Side-chain changes in a minibinder against a cathepsin propeptide inhibitor domain protein

The target was a cathepsin propeptide inhibitor domain-containing protein from Cylindrotheca closterium, or possibly one domain of it: MKKSADAEYDFLDFWEANQKFFAMKQGTTENLMHFKERFLRQAEVLQDLYGMAWFRDFAVKTKAYAAIASTDTAAQNKFKDDIFEAVLATGFLCNCN

The starting design was a three-helix minibinder of 63 residues: PSFSEQLAALEEALENYRANGRDPEGKKEVFDRVATILMTLEESDVPELKRFLARQIRKARAR

This is the structural model for those sequences.
């Protein structure tokens, strides 16, 4: 039973939940770029509709985020977006053919 | 390990994952490497991480 786990463990749980939730794989006749577009579109829809901000919630637990000035909202949001994109890219790389 | 060493380990984990039939243990290794990188990177490392992932996607496209 997990309680407050370190950020590394929380990230893996979050990632696994996203993989199971989407269950998205590249089609056998689907080119890679078409799959990428489907994957990213679905991730954006779910983030917008279901509040799957966990990618961004993970980002705020990192040392890099802590080093960004608390008054620099633009840099904070950019970092969250960059981490979100990195997480999605990793999932994409694992699920493509 | 340095950031560059962590990226090299991630690249190896990705290559092994693909070479070994995309098994669940290989996938876990990839995610473990990414988690470690994200928890330990500096903000100044983020552009290189983005370039690394873009390169991996280009490699996947070429395969």
């Amino acid at each position: 039973m997990k309680k407050s786990a370190d950020a590394e463990y929380d990230f893996l749980d979050f990632w696994e939940a996203n993989q199971k939730f989407f269950a998205m794989k590249q089609g056998t006749t689907e080119n890679l770029m078409h799959f990428k577009e489907r994957f990213l579109r679905q991730a954006e829809v779910l983030q917008d509709l279901y509040g799957m901000a966990w990618f961004r919630d993970f980002a705020v637990k990192t040392k890099a985020y802590a080093a960004i000035a608390s008054t620099d909202t633009a840099a904070q949001n950019k970092f969250k977006d960059d981490i979100f994109e990195a997480v999605l890219a990793t999932g994409f790389l694992c699920n493509c053919n | 390990p340095s950031f560059s060493e962590q990226l090299a380990a991630l690249e190896e984990a990705l290559e092994n994952y693909r070479a070994n039939g995309r098994d669940p243990e290989g996938k876990k290794e990839v995610f473990d490497r990414v988690a470690t990188i994200l928890m330990t990177l500096e903000e100044s490392d983020v552009p290189e991480l983005k370039r690394f992932l873009a390169r991996q996607i280009r490699k996947a496209r070429a395969r």

The site was largely helical. Binder helices 2 and 3 lay against a mostly nonpolar stretch of the target that included I83, A86, A89, T90, L93 and C94, with acidic D82 at one end and polar N95 and N97 at the other. All structures and outcomes described here were computed, and none was measured. Each mutant was made from the best design so far, the incumbent, and compared with it.

The first mutant, K50R, altered a helix 3 lysine that formed a salt bridge with target D82, close to target K78. Predicted affinity was far lower, and the binder could not be placed reliably. Arginine kept the charge, so its broader end group may have fitted poorly.

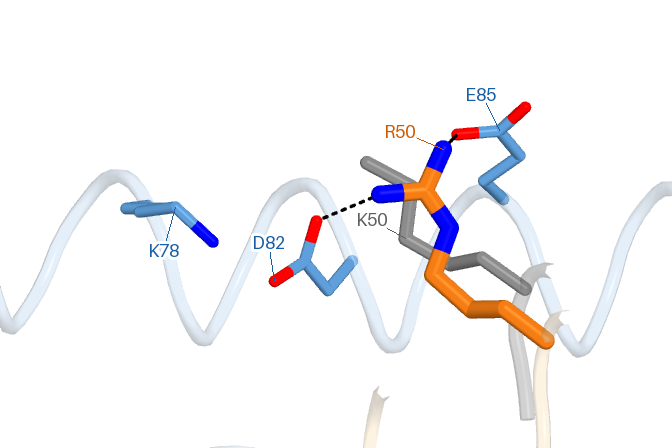
K50R beside target K78, D82 and E85, with the old side chain gray, the new one orange and target residues blue. Each close-up shows one of several predicted models, with close polar atoms joined by dashes; the text follows the consensus of the predictions, so the two can differ.

K27H replaced a helix 2 lysine that rested against target C94 and hydrogen-bonded to target N95. The modelled interaction became much weaker, with no dependable binding geometry. Histidine, shorter and mostly neutral, probably could not span both partners.

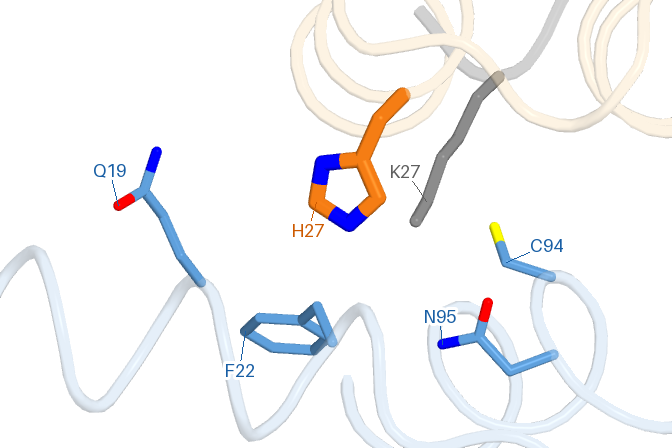
K27H near target Q19, F22, C94 and N95.

K50Y put an aromatic ring in place of the lysine paired with target D82. The predicted effect was strongly negative, and the arrangement of the complex was uncertain. Together with K50R, this suggested that the position needed both lysine's charge and its slender shape.

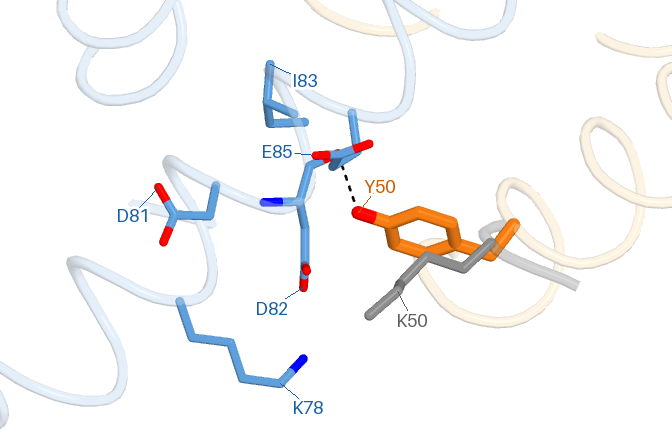
K50Y with target K78, D81, D82, I83 and E85.

Y17V/T36S changed a helix 1 tyrosine that touched target C94 and hydrogen-bonded to its backbone, along with a helix 2 threonine that had no regular partner. Predicted binding was about the same, and the incumbent stayed. Neither new residue kept contact with the target, but binder R22 now leaned on target C94, perhaps compensating for the lost ring.

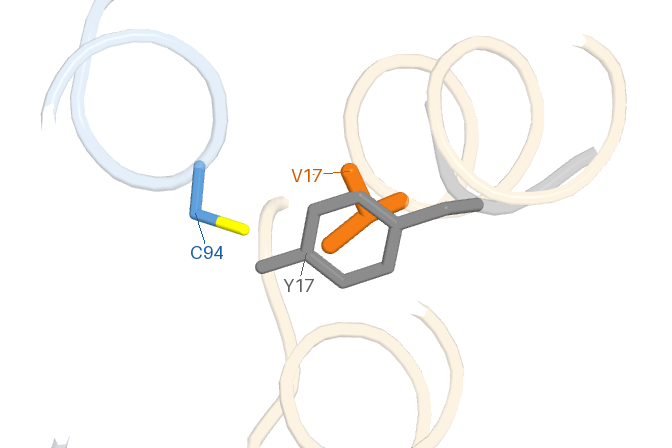
Y17V next to target C94.

K27F exchanged the lysine spanning target C94 and N95 for phenylalanine. It was predicted to impair binding severely, and no trustworthy complex emerged. Both rings tried here lacked the flexible chain and terminal amine that the position seemed to require.

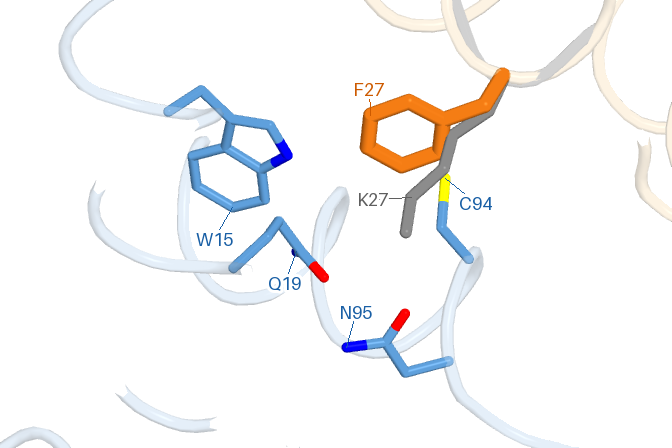
K27F overlaid on the earlier design's pose, with target W15, Q19, C94 and N95.

L53K introduced a charge where a helix 3 leucine covered target A86 and A89. Predicted affinity fell steeply, leaving the binder's position in doubt. Two alanines offer an amine nothing to pair with, so burying lysine there was probably costly.

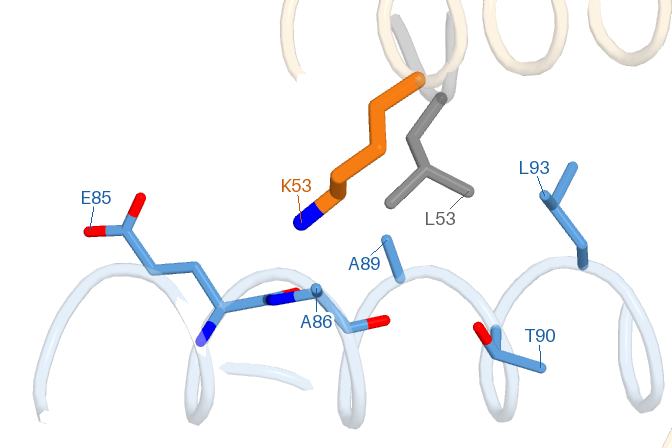
L53K overlaid on the earlier design's pose, with target E85, A86, A89, T90 and L93.

V30M/A35L enlarged two helix 2 residues, a valine touching target C94 and an alanine with no consistent contact. The modelled interaction was weaker, although binder M30 still met target C94 and binder L35 reached target F58. The added bulk may have kept the helix from seating well, but the two mutations were not tested separately.

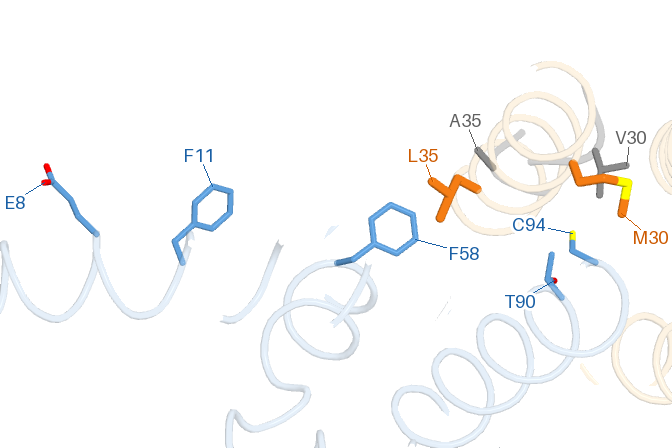
V30M/A35L with target E8, F11, F58, T90 and C94.

D32H replaced a helix 2 aspartate that made no lasting contact with the target. The predicted effect was negative. Histidine found no partner either, so the contacts left the result unexplained.

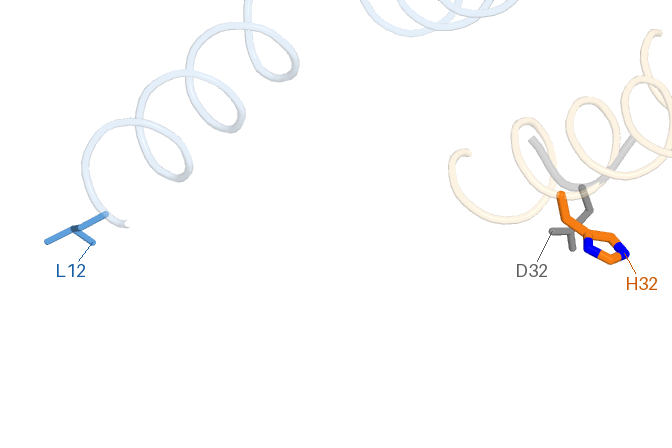
D32H near target L12.

Q56I changed a helix 3 glutamine lying against target L93. Predicted affinity was much lower, and no reliable placement was found. Although the neighbour was nonpolar, isoleucine branches close to the backbone and may have fitted less well than the flexible glutamine.

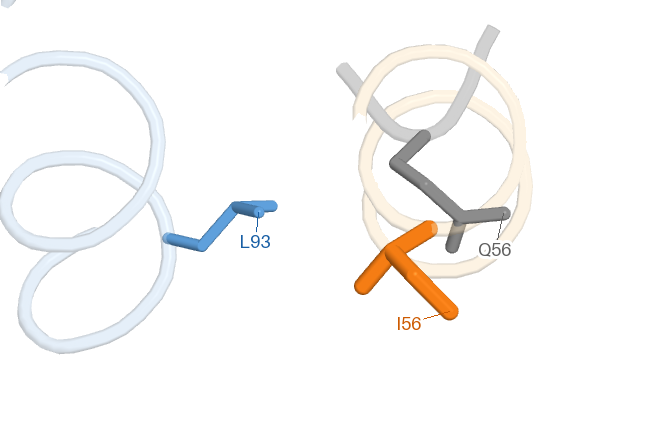
Q56I beside target L93.

Y17F/V46A removed the hydroxyl bonded to the backbone of target C94 and trimmed a helix 3 valine touching target F79 and D82. The pair was predicted to impair binding, and the complex was poorly defined. Since an earlier mutant had tolerated losing the tyrosine, reduced packing at binder position 46 seemed the likelier cause.

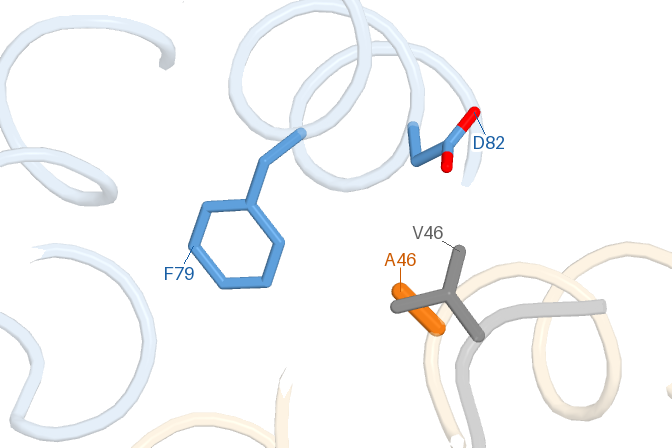
V46A with target F79 and D82.

L38F/L41V altered a helix 2 leucine seated against target F58 and I83 and a loop leucine that grazed target A64. The modelled interaction became far weaker, without a convincing docking geometry. Phenylalanine may have overfilled the space, though the loop mutation could also have contributed.

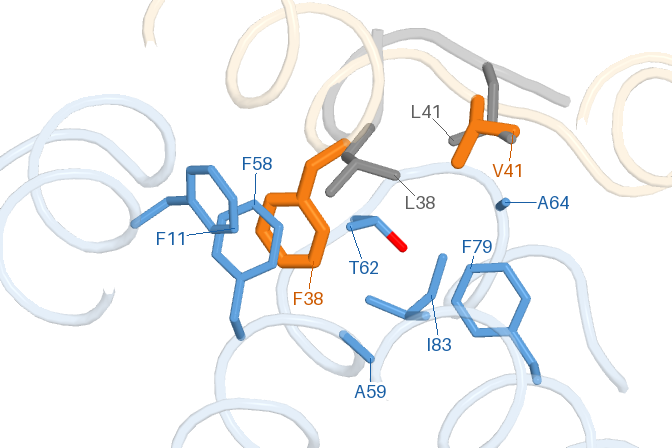
L38F/L41V overlaid on the earlier design's pose, with target residues including F58, A64 and I83.

F31N substituted a small amide for the helix 2 ring covering target T90 and C94. The predicted effect was large and negative, and the new contacts could not be established. Loss of a broad nonpolar surface, perhaps compounded by asparagine's low helix propensity, was a plausible reason.

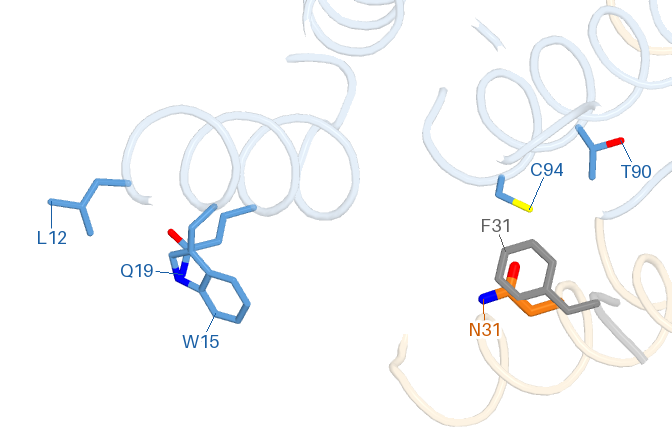
F31N with target L12, W15, Q19, T90 and C94.

E42W replaced a loop glutamate that only brushed target A64. Predicted affinity dropped sharply, and the binder had no well-defined position. So light a contact did not explain the loss, although a bulky indole might have disturbed the loop's approach.

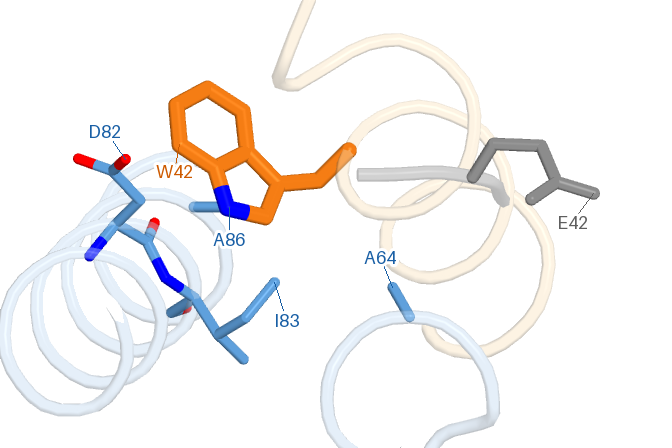
E42W overlaid on the earlier design's pose, with target A64, D82, I83 and A86.

V34L lengthened a helix 2 side chain that rested on target T90. It was predicted to improve binding, and this mutant became the incumbent. Leucine reached target V87 as well as T90, probably filling space that valine had left open. Elsewhere, binder T40 gained a backbone hydrogen bond to target K63, while binder Y17 lost its bond to target C94.

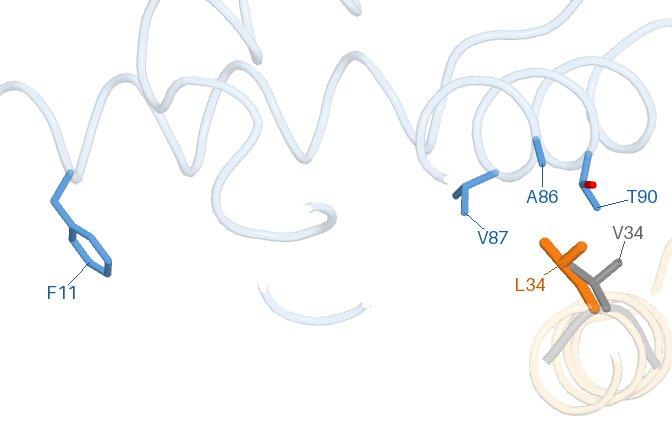
V34L with target F11, A86, V87 and T90.

Y17F, now made alone on the V34L background, took the hydroxyl from a ring that still touched target C94. Predicted affinity was essentially unchanged, and the tyrosine was retained. Phenylalanine made the same contact, consistent with the hydroxyl contributing little.

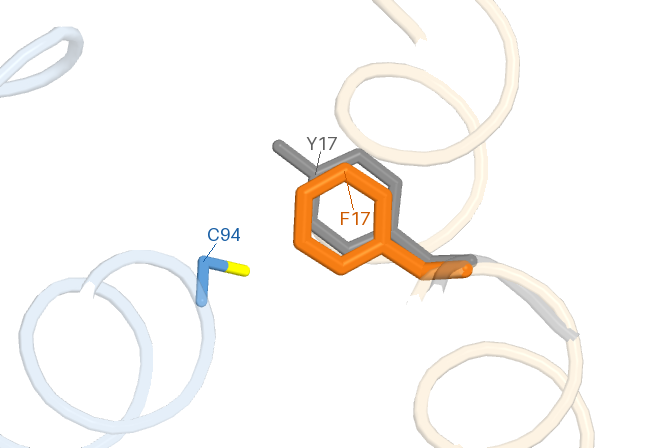
Y17F next to target C94.

V46M/R61E changed both ends of helix 3, where the valine met target F79 and D82 and the arginine met target L32 and M33. The modelled interaction grew stronger, and both mutations were carried forward. Methionine kept the valine's partners, whereas glutamate kept only target L32. Binder Y17, R18 and K27 gained hydrogen bonds to the backbones of target C94, N97 and F22, respectively, while binder R22 ceased to lie against target N97 and binder T40 lost its bond to target K63. Fuller packing by methionine or a better charge match near target K36 could have been responsible, but neither mutation was isolated.

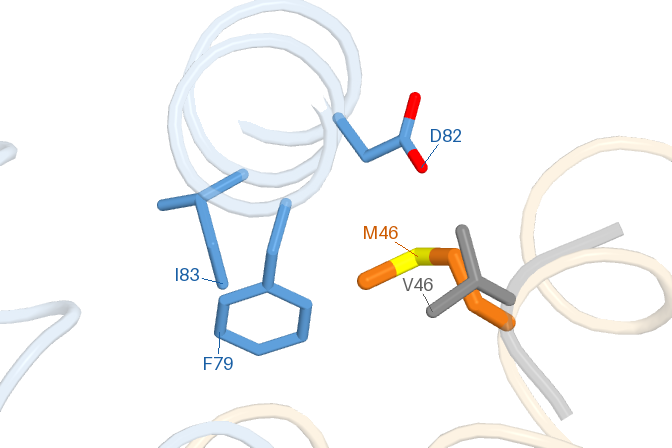
V46M with target F79, D82 and I83.

D32R reversed the charge of the helix 2 aspartate that had no regular target partner. Predicted affinity was higher, and the mutation joined the incumbent. Arginine formed a salt bridge with target E8 and lay against target F11. Binder K27 also met target W15, and binder R22 regained its packing and hydrogen bond with target N97. Since histidine had been unfavorable here, the gain probably came from reach and positive charge more than from removing the acid.

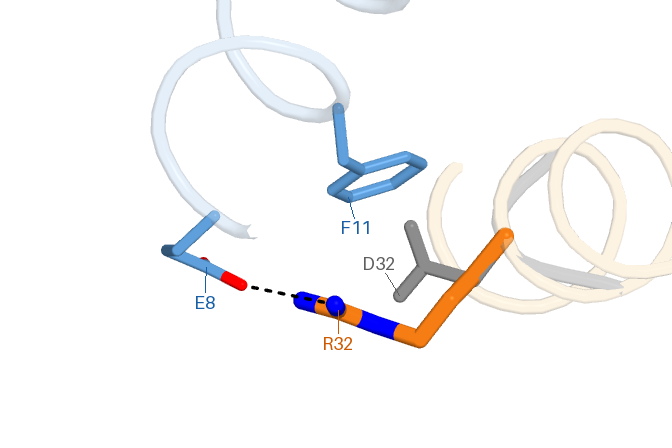
D32R with target E8 and F11, the old binder overlaid on the new pose.

V30T/E61R made the valine against target C94 more polar and restored arginine where glutamate touched target L32 and, by now, formed a salt bridge with target K36. The predicted effect was negative, and neither mutation was kept. Threonine still met target C94 and arginine met target L32 and M33, but the salt bridge was gone. Binder R18 gained a hydrogen bond to the backbone of target C96, while the contacts just acquired by binder R22 and K27 disappeared. The lost charge pair was a plausible cause, though the threonine may have shared in it.

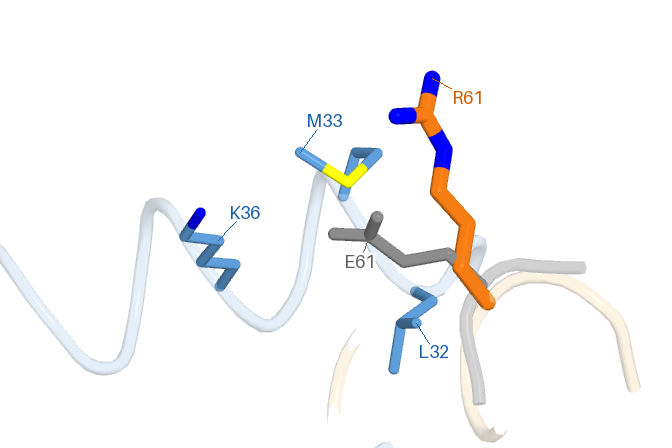
E61R with target L32, M33 and K36.

K28F/E42D replaced a helix 2 lysine lying across target F11 and W15 and shortened the loop glutamate, which in this incumbent paired with target K63. The mutant was predicted to impair binding and was set aside. Aspartate preserved the salt bridge, but phenylalanine made no consistent contact. Binder F31 lost target F14, binder R32 lost its bridge to target E8, and binder A35 lost target F58. These losses along helix 2 hinted that the ring had shifted it, although a role for E42D was not excluded.

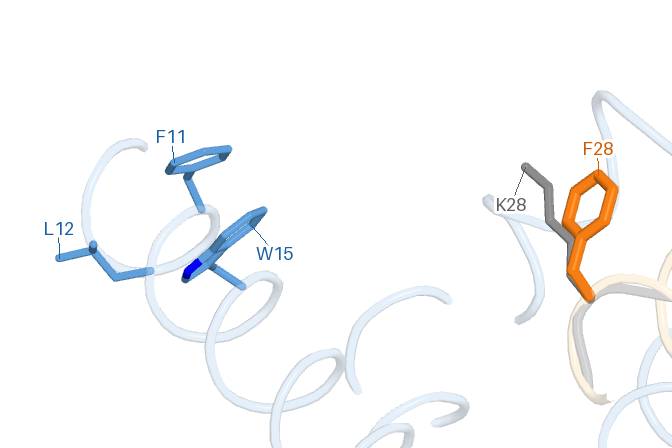
K28F with target F11, L12 and W15.

The best design overall carried D32R/V34L/V46M/R61E, and its predicted binding was far stronger than that of the start: PSFSEQLAALEEALENYRANGRDPEGKKEVFRRLATILMTLEESDMPELKRFLARQIRKAEAR

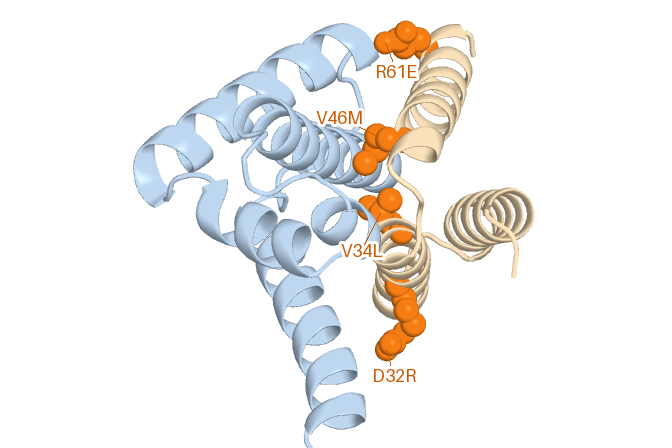
The whole final complex, with the target pale blue, the binder pale orange and the side chains that differ from the start as orange spheres.

Taken together, the predictions favored a closely fitted nonpolar centre. On binder helix 2, this meant an aromatic F31 against target F14, W15 and T90, a leucine at 34 long enough to reach target V87, and L38 against target F58 and I83. On binder helix 3, it meant L53 over target A86 and A89 and a flexible Q56 beside target L93, with M46 against target F79 supported only as part of a double mutant.

Around that centre, the predictions favored long charged side chains with matching partners: binder K27 for target N95, binder R32 for target E8, binder K50 for target D82 and E85 and, less certainly, binder E42 and E61 for target K63 and K36. Binder position 17 was tolerant. The predictions disfavored lysine at 53, asparagine at 31, isoleucine at 56, the rings tried at 27, 32, 42 and 50, and even the conservative exchange of lysine for arginine at 50. Double mutants further suggested avoiding a ring at 28, added bulk at 30, 35 or 38, and a smaller side chain at 46.